User: The target is a YolD-like family protein from Mycoplasmatota, possibly a single domain of it, and the binder is a nanobody.

Target: MYNDRGIIKWAPFDALVGFNDLIKEMLNNKNKIEKPILNEDRLEKMDRIIKYAINKNLELEITYYETGFIKIIYGYIKKIDIYNRNVLLQSNFLIKIDDVINLNI

Starting nanobody: QVQLVESGGGLVQAGGSLRLSCAASRRIPDSYAVAWFRQAPGKEREFVAKINWDDGTTTYGDSVKGRFTISRDNAEYLVYLQMDSLKPEDTAVYYCAAGVDLPGKTAPGYFVYWGQGTQVTVSS

Backbone model:
């Protein structure tokens, strides 16, 4: 098994939503979803996809969870910070590794 | 960027049938599900059906199970919703949606791409 050779440790669970604007969050909480829990196969696939996209300089469709919502951004990877657990896009947009749900080329 | 366009809506009498189509602008990733949702006036969006793009596994909402069938055509990037034994309560705007297929997850928030909707009206 090569699962322990993955450089990026994807986390299937994230911390609770931080303290925020009271009125907006009351309205948004009605529509919020729970952070998806990802199985090992999906985590391994994401690791392979991101490495391939970096190697070939390919644009990724990045699906990520942010404070109760699933969002998509397209971009090229500038840097992966395993220590601080962030993915930095060439647009300077920053995504927590733990919030990534899916990657497609 | 996937763009979804629904078609096939219209007016039909109770007991009748309609087939909705959803066309995707590009190949749908194997990691995705394509789903149908519906929204009647004054109600929240209701899950109708979804199909896993990789293995074709289908899931149906309780209110349509046995009457509606979701299917796909991989070669043409098409998803269909065959609606049989239609009832007045099936009257709604029907939306095609797509996103990462997550087992057991059918809330609208799990789907990130949405069509503009097609109206289905079932008369008594």
């Amino acid at each position: 098994m090569y699962n322990d050779r993955g450089i990026i440790k994807w986390a299937p669970f994230d911390a609770l939503v931080g303290f925020n604007d009271l009125i907006k969050e009351m309205l948004n909480n009605k529509n919020k979803i729970e952070k998806p829990i990802l199985n090992e196969d999906r985590l391994e696939k994401m690791d392979r996809i991101i490495k391939y996209a970096i190697n070939k300089n390919l644009e990724l469709e990045i699906t990520y969870y942010e404070t109760g919502f699933i969002k998509i951004i397209y971009g090229y990877i500038k840097k992966i910070d395993i220590y601080n657990r962030n993915v930095l896009l060439q647009s300077n947009f920053l995504i927590k590794i733990d919030d990534v749900i899916n990657l497609n080329i | 960027q996937v763009q979804l366009v629904e078609s096939g809506g219209g007016l039909v009498q109770a007991g009748g049938s309609l087939r909705l189509s959803c066309a995707a602008s590009r190949r749908i990733p194997d990691s995705y599900a394509v789903a149908w949702f519906r929204q009647a006036p004054g109600k929240e969006r209701e899950f109708v059906a979804k199909i896993n793009w990789d293995d074709g596994t289908t899931t149906y909402g309780d209110s349509v199970k046995g009457r509606f069938t979701i299917s796909r055509d991989n070669a043409e990037y098409l998803v269909y919703l065959q609606m049989d034994s239609l009832k007045p309560e099936d009257t709604a705007v029907y939306y095609c949606a797509a996103g990462v297929d997550l087992p057991g997850k059918t809330a609208p928030g799990y789907f990130v791409y949405w069509g503009q909707g097609t109206q289905v009206t079932v008369s008594s």

What is the site like?

Model: It spans strands bearing target E61, I70, I72, Y74, N102 and N104, a loop with I33 and P36, and the helical residues R42 and K45. The nanobody engages it mainly through CDR1 and CDR3. Numbering is sequential along each chain, not an antibody scheme. All structures and binding effects here come from prediction, not laboratory testing.

User: Each candidate makes substitutions in the reference, the best nanobody so far. Evaluate Y32W in CDR1: is it predicted to be better, worse or equivalent?

Model: Worse. The tyrosine hydrogen-bonds to target E61, whereas tryptophan only brushes E61, N102 and N104. The larger ring may fit this spot poorly.

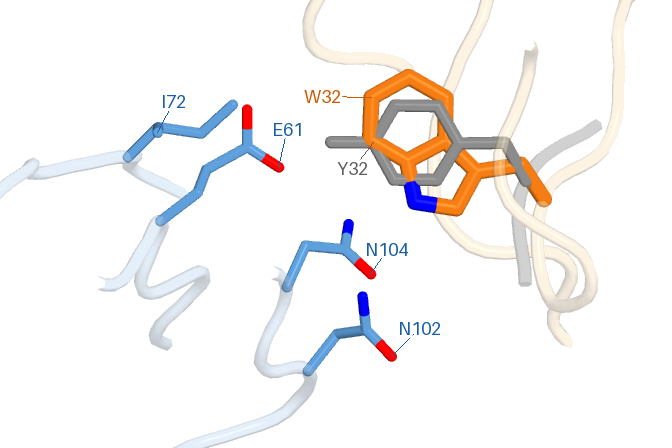
Y32W near target E61, N102 and N104, with the old side chain gray, the new one orange and target residues blue. These views use one predicted model apiece and draw its polar contacts as dashes; the text goes by what most predictions agree on, which may be fewer bonds.

User: Is Y110S, in CDR3, predicted to bind more tightly than the reference?

Model: No, less tightly. Tyrosine rests against target I33 and I70 and hydrogen-bonds to the E34 backbone. Serine keeps only I33, and bonds to target N102 and E61 disappear elsewhere despite some new packing. This hydrophobic patch seems to need a large side chain.

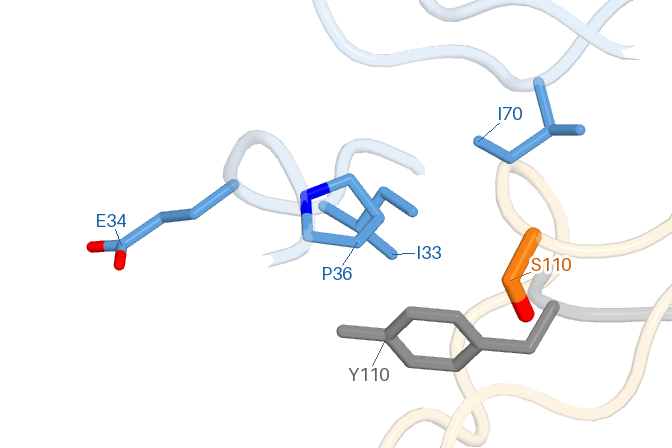
Y110S beside target I33, E34, P36 and I70.

User: Summarise the predicted binding consequence of A33I+D101F+Y110T.

Model: Greatly reduced binding, with no reliable complex. In the reference, binder A33 has no steady contact, D101 makes a backbone hydrogen bond with target R42, and Y110 covers I33 and I70. Losing that ring may contribute, but the effects can't be separated.

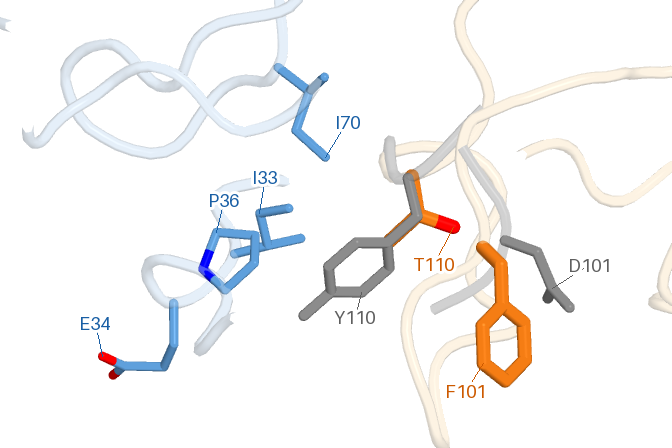
Y110T and D101F, with target I33, E34, P36 and I70.

User: How does Y32R evaluate in the predictions?

Model: As a far worse binder, without a trustworthy pose. Arginine might seem a natural partner for target E61, but a long, flexible, charged chain apparently cannot stand in for the compact ring.

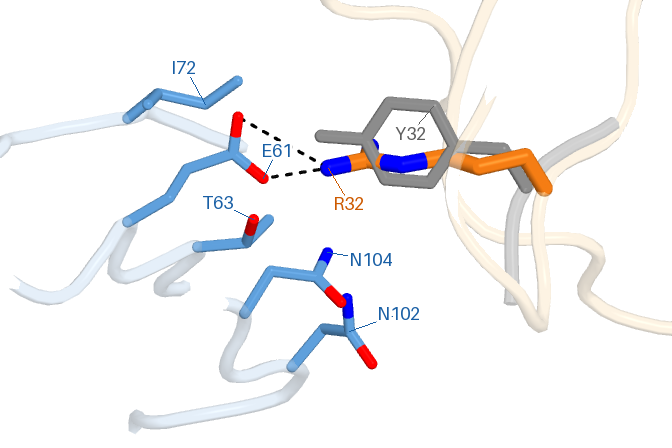
Y32R near target E61, T63, I72 and N102.

User: Is S31Q+Y110V+Y113R expected to bind more tightly?

Model: No, less tightly. In CDR1, Q31 touches target N102 without serine's hydrogen bond. In CDR3, V110 hardly reaches I33 and I70, while R113 keeps I72 and Y74 but loses the bond to E61. Any of these could matter.

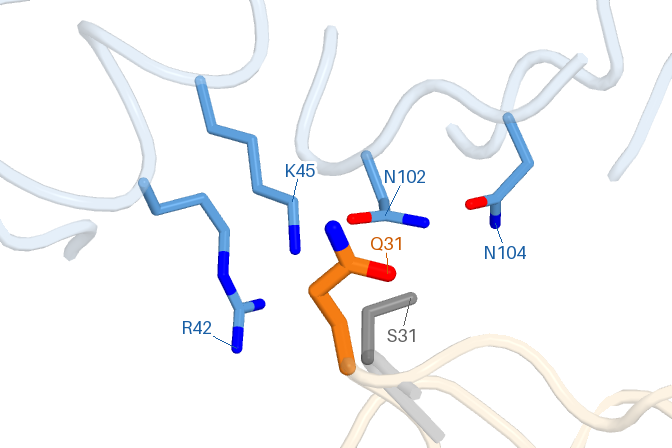
S31Q with target R42, K45, N102 and N104.

User: What is the predicted consequence of K105L in CDR3?

Model: Essentially unaltered binding. Lysine has no steady contact, whereas leucine meets target P36, and binder S31 gains a hydrogen bond to N104. The added contacts bring no clear benefit, so K105 stays.

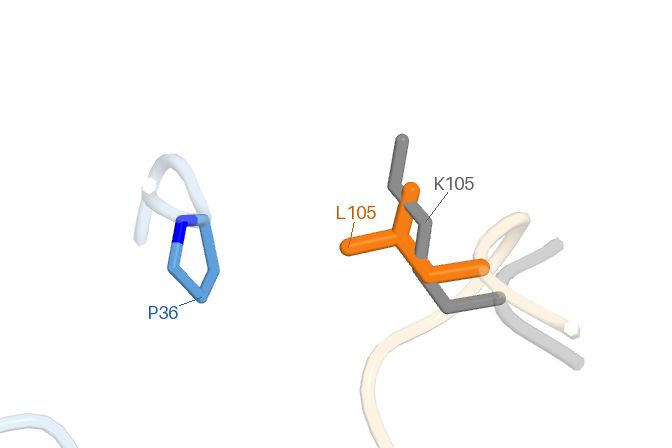
K105L beside target P36.

User: Evaluate S31V: better, worse or equivalent by prediction?

Model: Worse. Valine has no hydroxyl to bond with target N102 and only grazes it, and binder V100 loses contact with target T63. A small polar residue probably suits this asparagine better.

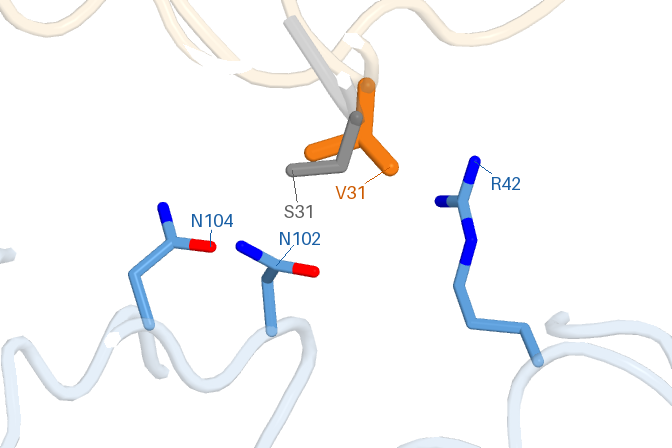
S31V near target R42, N102 and N104.

User: Does R26S, in CDR1, tighten predicted binding?

Model: No, it binds about as tightly. Neither residue holds a steady target contact, and losing the packing between binder Q1 and target Y74 seems to cost little. R26 stays.

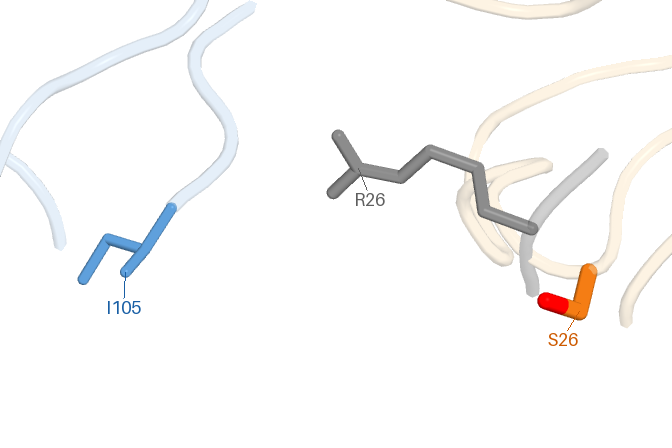
R26S near target I105.

User: Summarise the computed effect of P29S in CDR1.

Model: Enhanced binding, making this the new reference. Serine keeps proline's contact with target N104 and adds a hydrogen bond to N102. Binder R27 now bonds to N104 and the I105 backbone, and D30 forms a salt bridge with K45, though CDR3 loses packing against T63 and I70. Removing the rigid proline may let CDR1 settle against this polar strand.

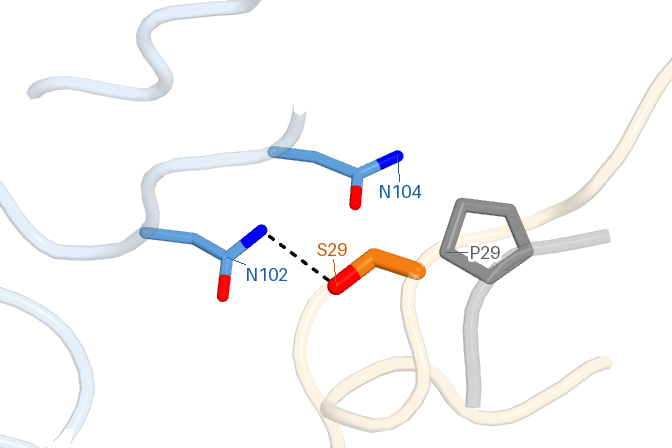
P29S beside target N102 and N104.

User: Evaluate R27P against that reference.

Model: Equivalent, by prediction. Proline gives up arginine's bonds to target N104 and I105, while binder S29 switches its hydrogen bond from N102 to N104. This network appears able to rearrange at little cost. R27 stays.

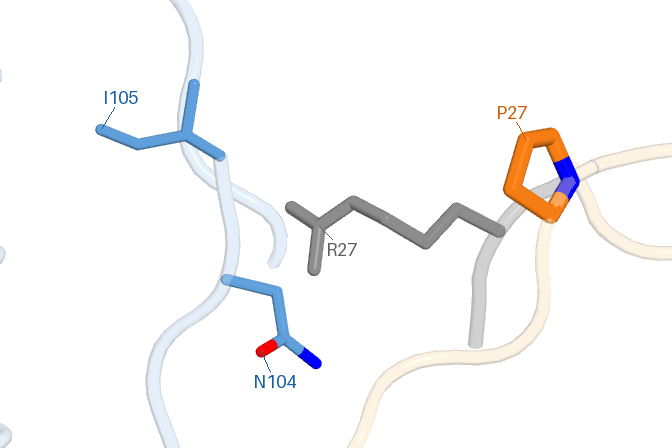
R27P near target N104 and I105.

User: Is L102F, in CDR3, modelled to bind more tightly?

Model: Yes, more tightly, and it becomes the reference. Leucine contacts only target P36, whereas phenylalanine also reaches L38, R42 and I101. Filling this largely hydrophobic recess probably outweighs the hydrogen bonds lost from binder R27 and S29.

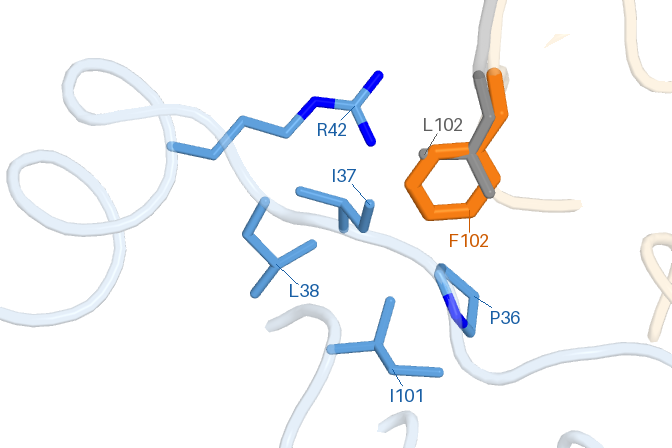
L102F among target P36, L38, R42 and I101.

User: What is the expected binding consequence of Y32F+A107L+Y113D?

Model: Greatly reduced binding, despite some regained CDR1 contacts. F32 cannot hydrogen-bond to target E61, and L107 in CDR3 skims I33 just as alanine does. D113 loses tyrosine's bonds to E61 and Y74 and most of its contact with I72. Placing a negative charge near E61 is a plausible cause, though it isn't isolated.

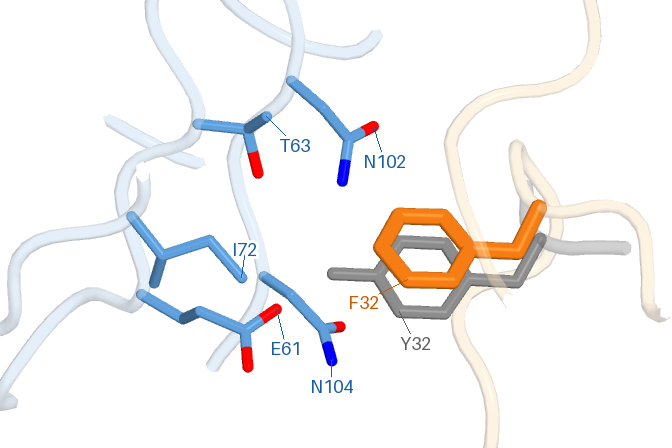
Y32F near target E61, T63, I72 and N102.

User: Evaluate D30S in CDR1: how is it predicted to compare?

Model: Equivalent. The salt bridge to target K45 becomes a hydrogen bond, suggesting that a neutral polar partner is enough. D30 stays.

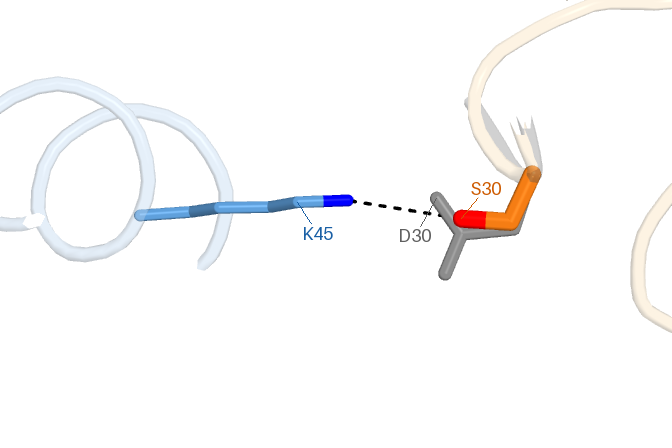
D30S beside target K45.

User: Does S29V+G109Y+Y110R bind more tightly in the predictions?

Model: No, far less tightly, and no dependable pose emerges. It removes the hydroxyl that bonds to target N104, adds bulk where CDR3's G109 skirts I33 and I70, and puts a charge in place of the ring lying against I33. Their shares are unknown.

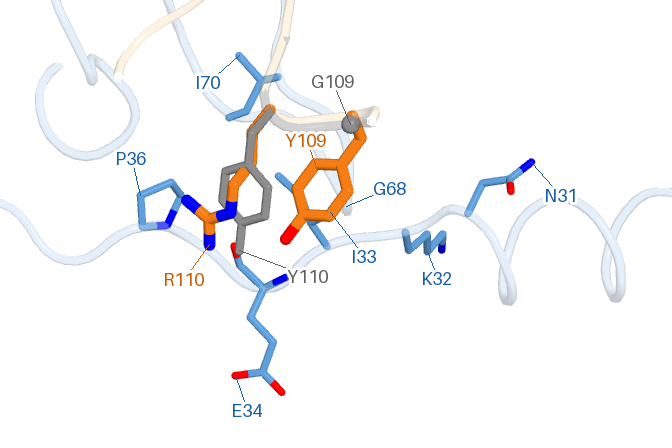
G109Y and Y110R laid onto the reference pose, near target N31, I33, P36 and I70.

User: Summarise the predicted effect of R26F+Y32D+V100E.

Model: Greatly reduced binding, again without a credible complex. In the reference, binder R26 only grazes target I105, Y32 bonds to E61, and CDR3's V100 lies against N102. The new acidic residues could be repelled by E61, but no single cause is established.

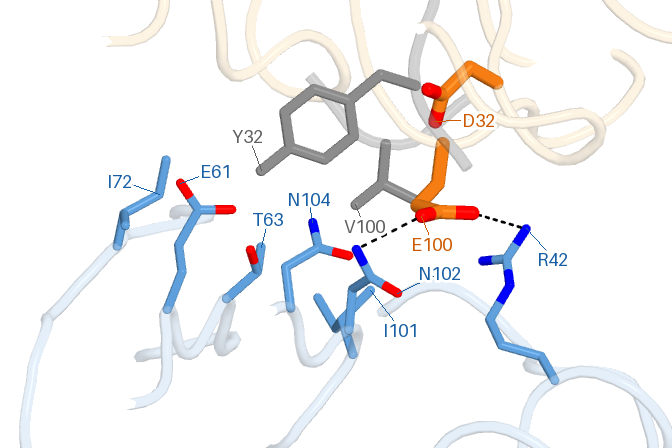
V100E and Y32D among target R42, E61, T63 and N102.

User: Evaluate G109Y alone: predicted better, worse or equivalent?

Model: Far worse. Tyrosine makes only glancing contact with target N31, I33 and I70, hardly more than glycine. Binder E44, in the framework, loses its salt bridge to target K30, and F102 loses R42. The bulky ring may push the nanobody out of position.

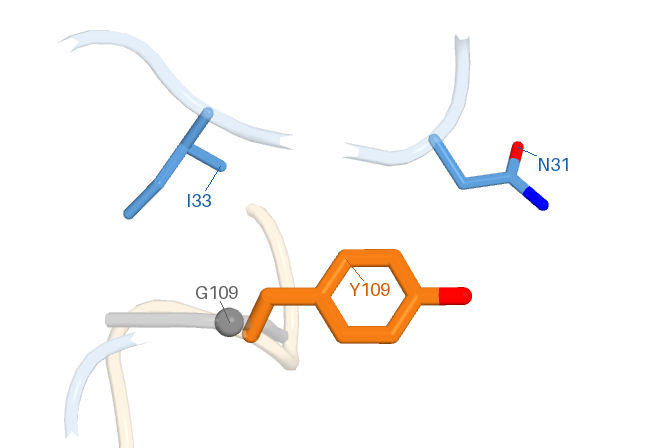
G109Y beside target N31 and I33.

User: Is D30W expected to bind more tightly than the reference?

Model: No, less tightly. Tryptophan lies against target R42, K45 and I49 but gives up the salt bridge, while binder F102 loses R42 and Y113 loses packing against E61. Since serine is tolerated, bulk or the missing polar bond is a likelier cause than lost charge.

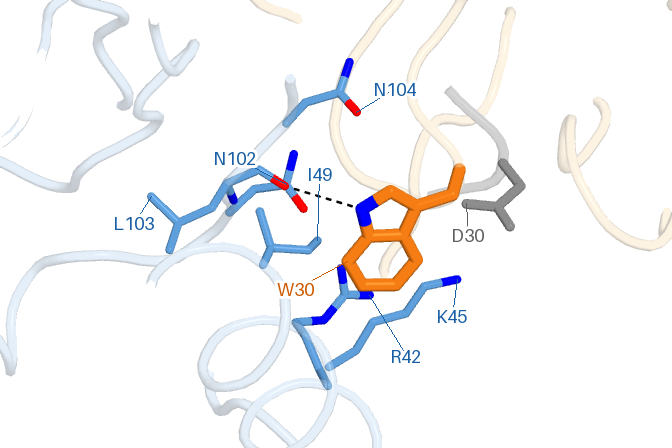
D30W among target R42, K45 and I49.

User: Summarise the modelled consequence of Y32F+G109S+Y110W.

Model: Enhanced binding, so all three enter the reference. W110 spreads over target I33, P36 and I70, where the tyrosine holds only I33, and S109 adds a hydrogen bond to the N31 backbone. F32 gives up the E61 bond, which is evidently dispensable here. Binder V2 and R27 gain bonds to target Y74, N104 and I105, while F102 loses I101. Broader hydrophobic cover may help, but the credit belongs to the combination.

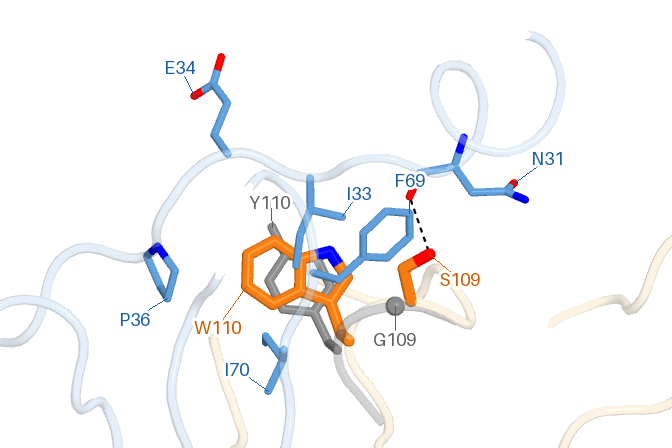
Y110W and G109S near target N31, I33, P36 and I70.

User: Evaluate S29L+V100E+D101W by prediction.

Model: A far worse binder, with no convincing pose. Leucine cannot make S29's hydrogen bond to target N102, glutamate puts a charge where V100 nestles against T63, I101 and N102, and tryptophan adds bulk where D101 meets R42. Which matters most is unresolved.

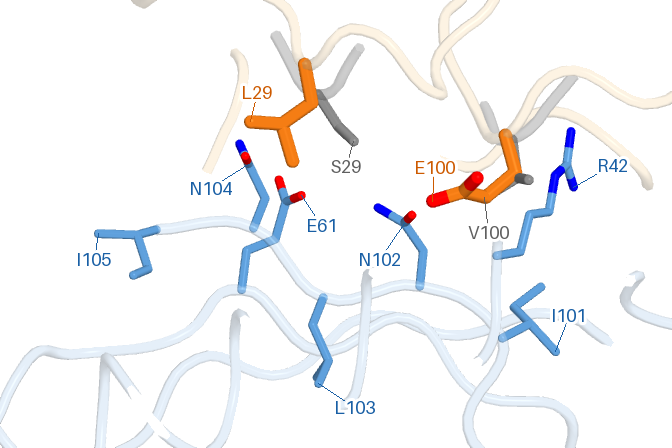
V100E and S29L laid onto the reference pose, near target E61, I101, N102 and N104.

User: Which design is best overall?

Model: The one carrying P29S+Y32F+L102F+G109S+Y110W. It is predicted to bind far better than the starting nanobody, with a confidently modelled interface.

Final nanobody: QVQLVESGGGLVQAGGSLRLSCAASRRISDSFAVAWFRQAPGKEREFVAKINWDDGTTTYGDSVKGRFTISRDNAEYLVYLQMDSLKPEDTAVYYCAAGVDFPGKTAPSWFVYWGQGTQVTVSS

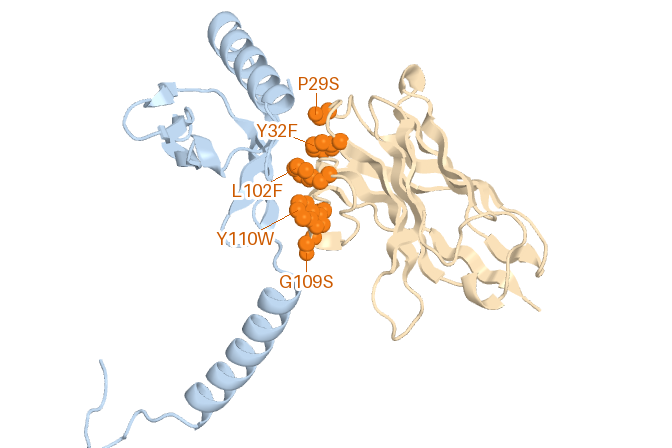
The final complex, with the target pale blue, the binder pale orange and the substituted side chains as orange spheres.

User: What does this target want from a binder?

Model: The predictions favor large aromatics on its hydrophobic loop: phenylalanine at binder 102 against target P36, L38 and R42, and, as part of a combination, tryptophan at 110 over I33, P36 and I70. On the strands, the best design keeps binder V100 against T63 and I101, V112 against I70 and I72, and Y113 bonded to E61 and Y74.

Along target N102 and N104 they favor small polar residues, with serine at binder 29 and 31. Position 30 accepts aspartate or serine, 32 a tyrosine or phenylalanine ring, and 109 glycine or serine. Positions 26, 27 and 105 look more forgiving.

They disfavor bulk at 30 and 109, tryptophan or arginine at 32, valine at 31 and a small residue at 110. Acidic residues at 32, 100 and 113 also look risky, though that evidence comes only from combined substitutions.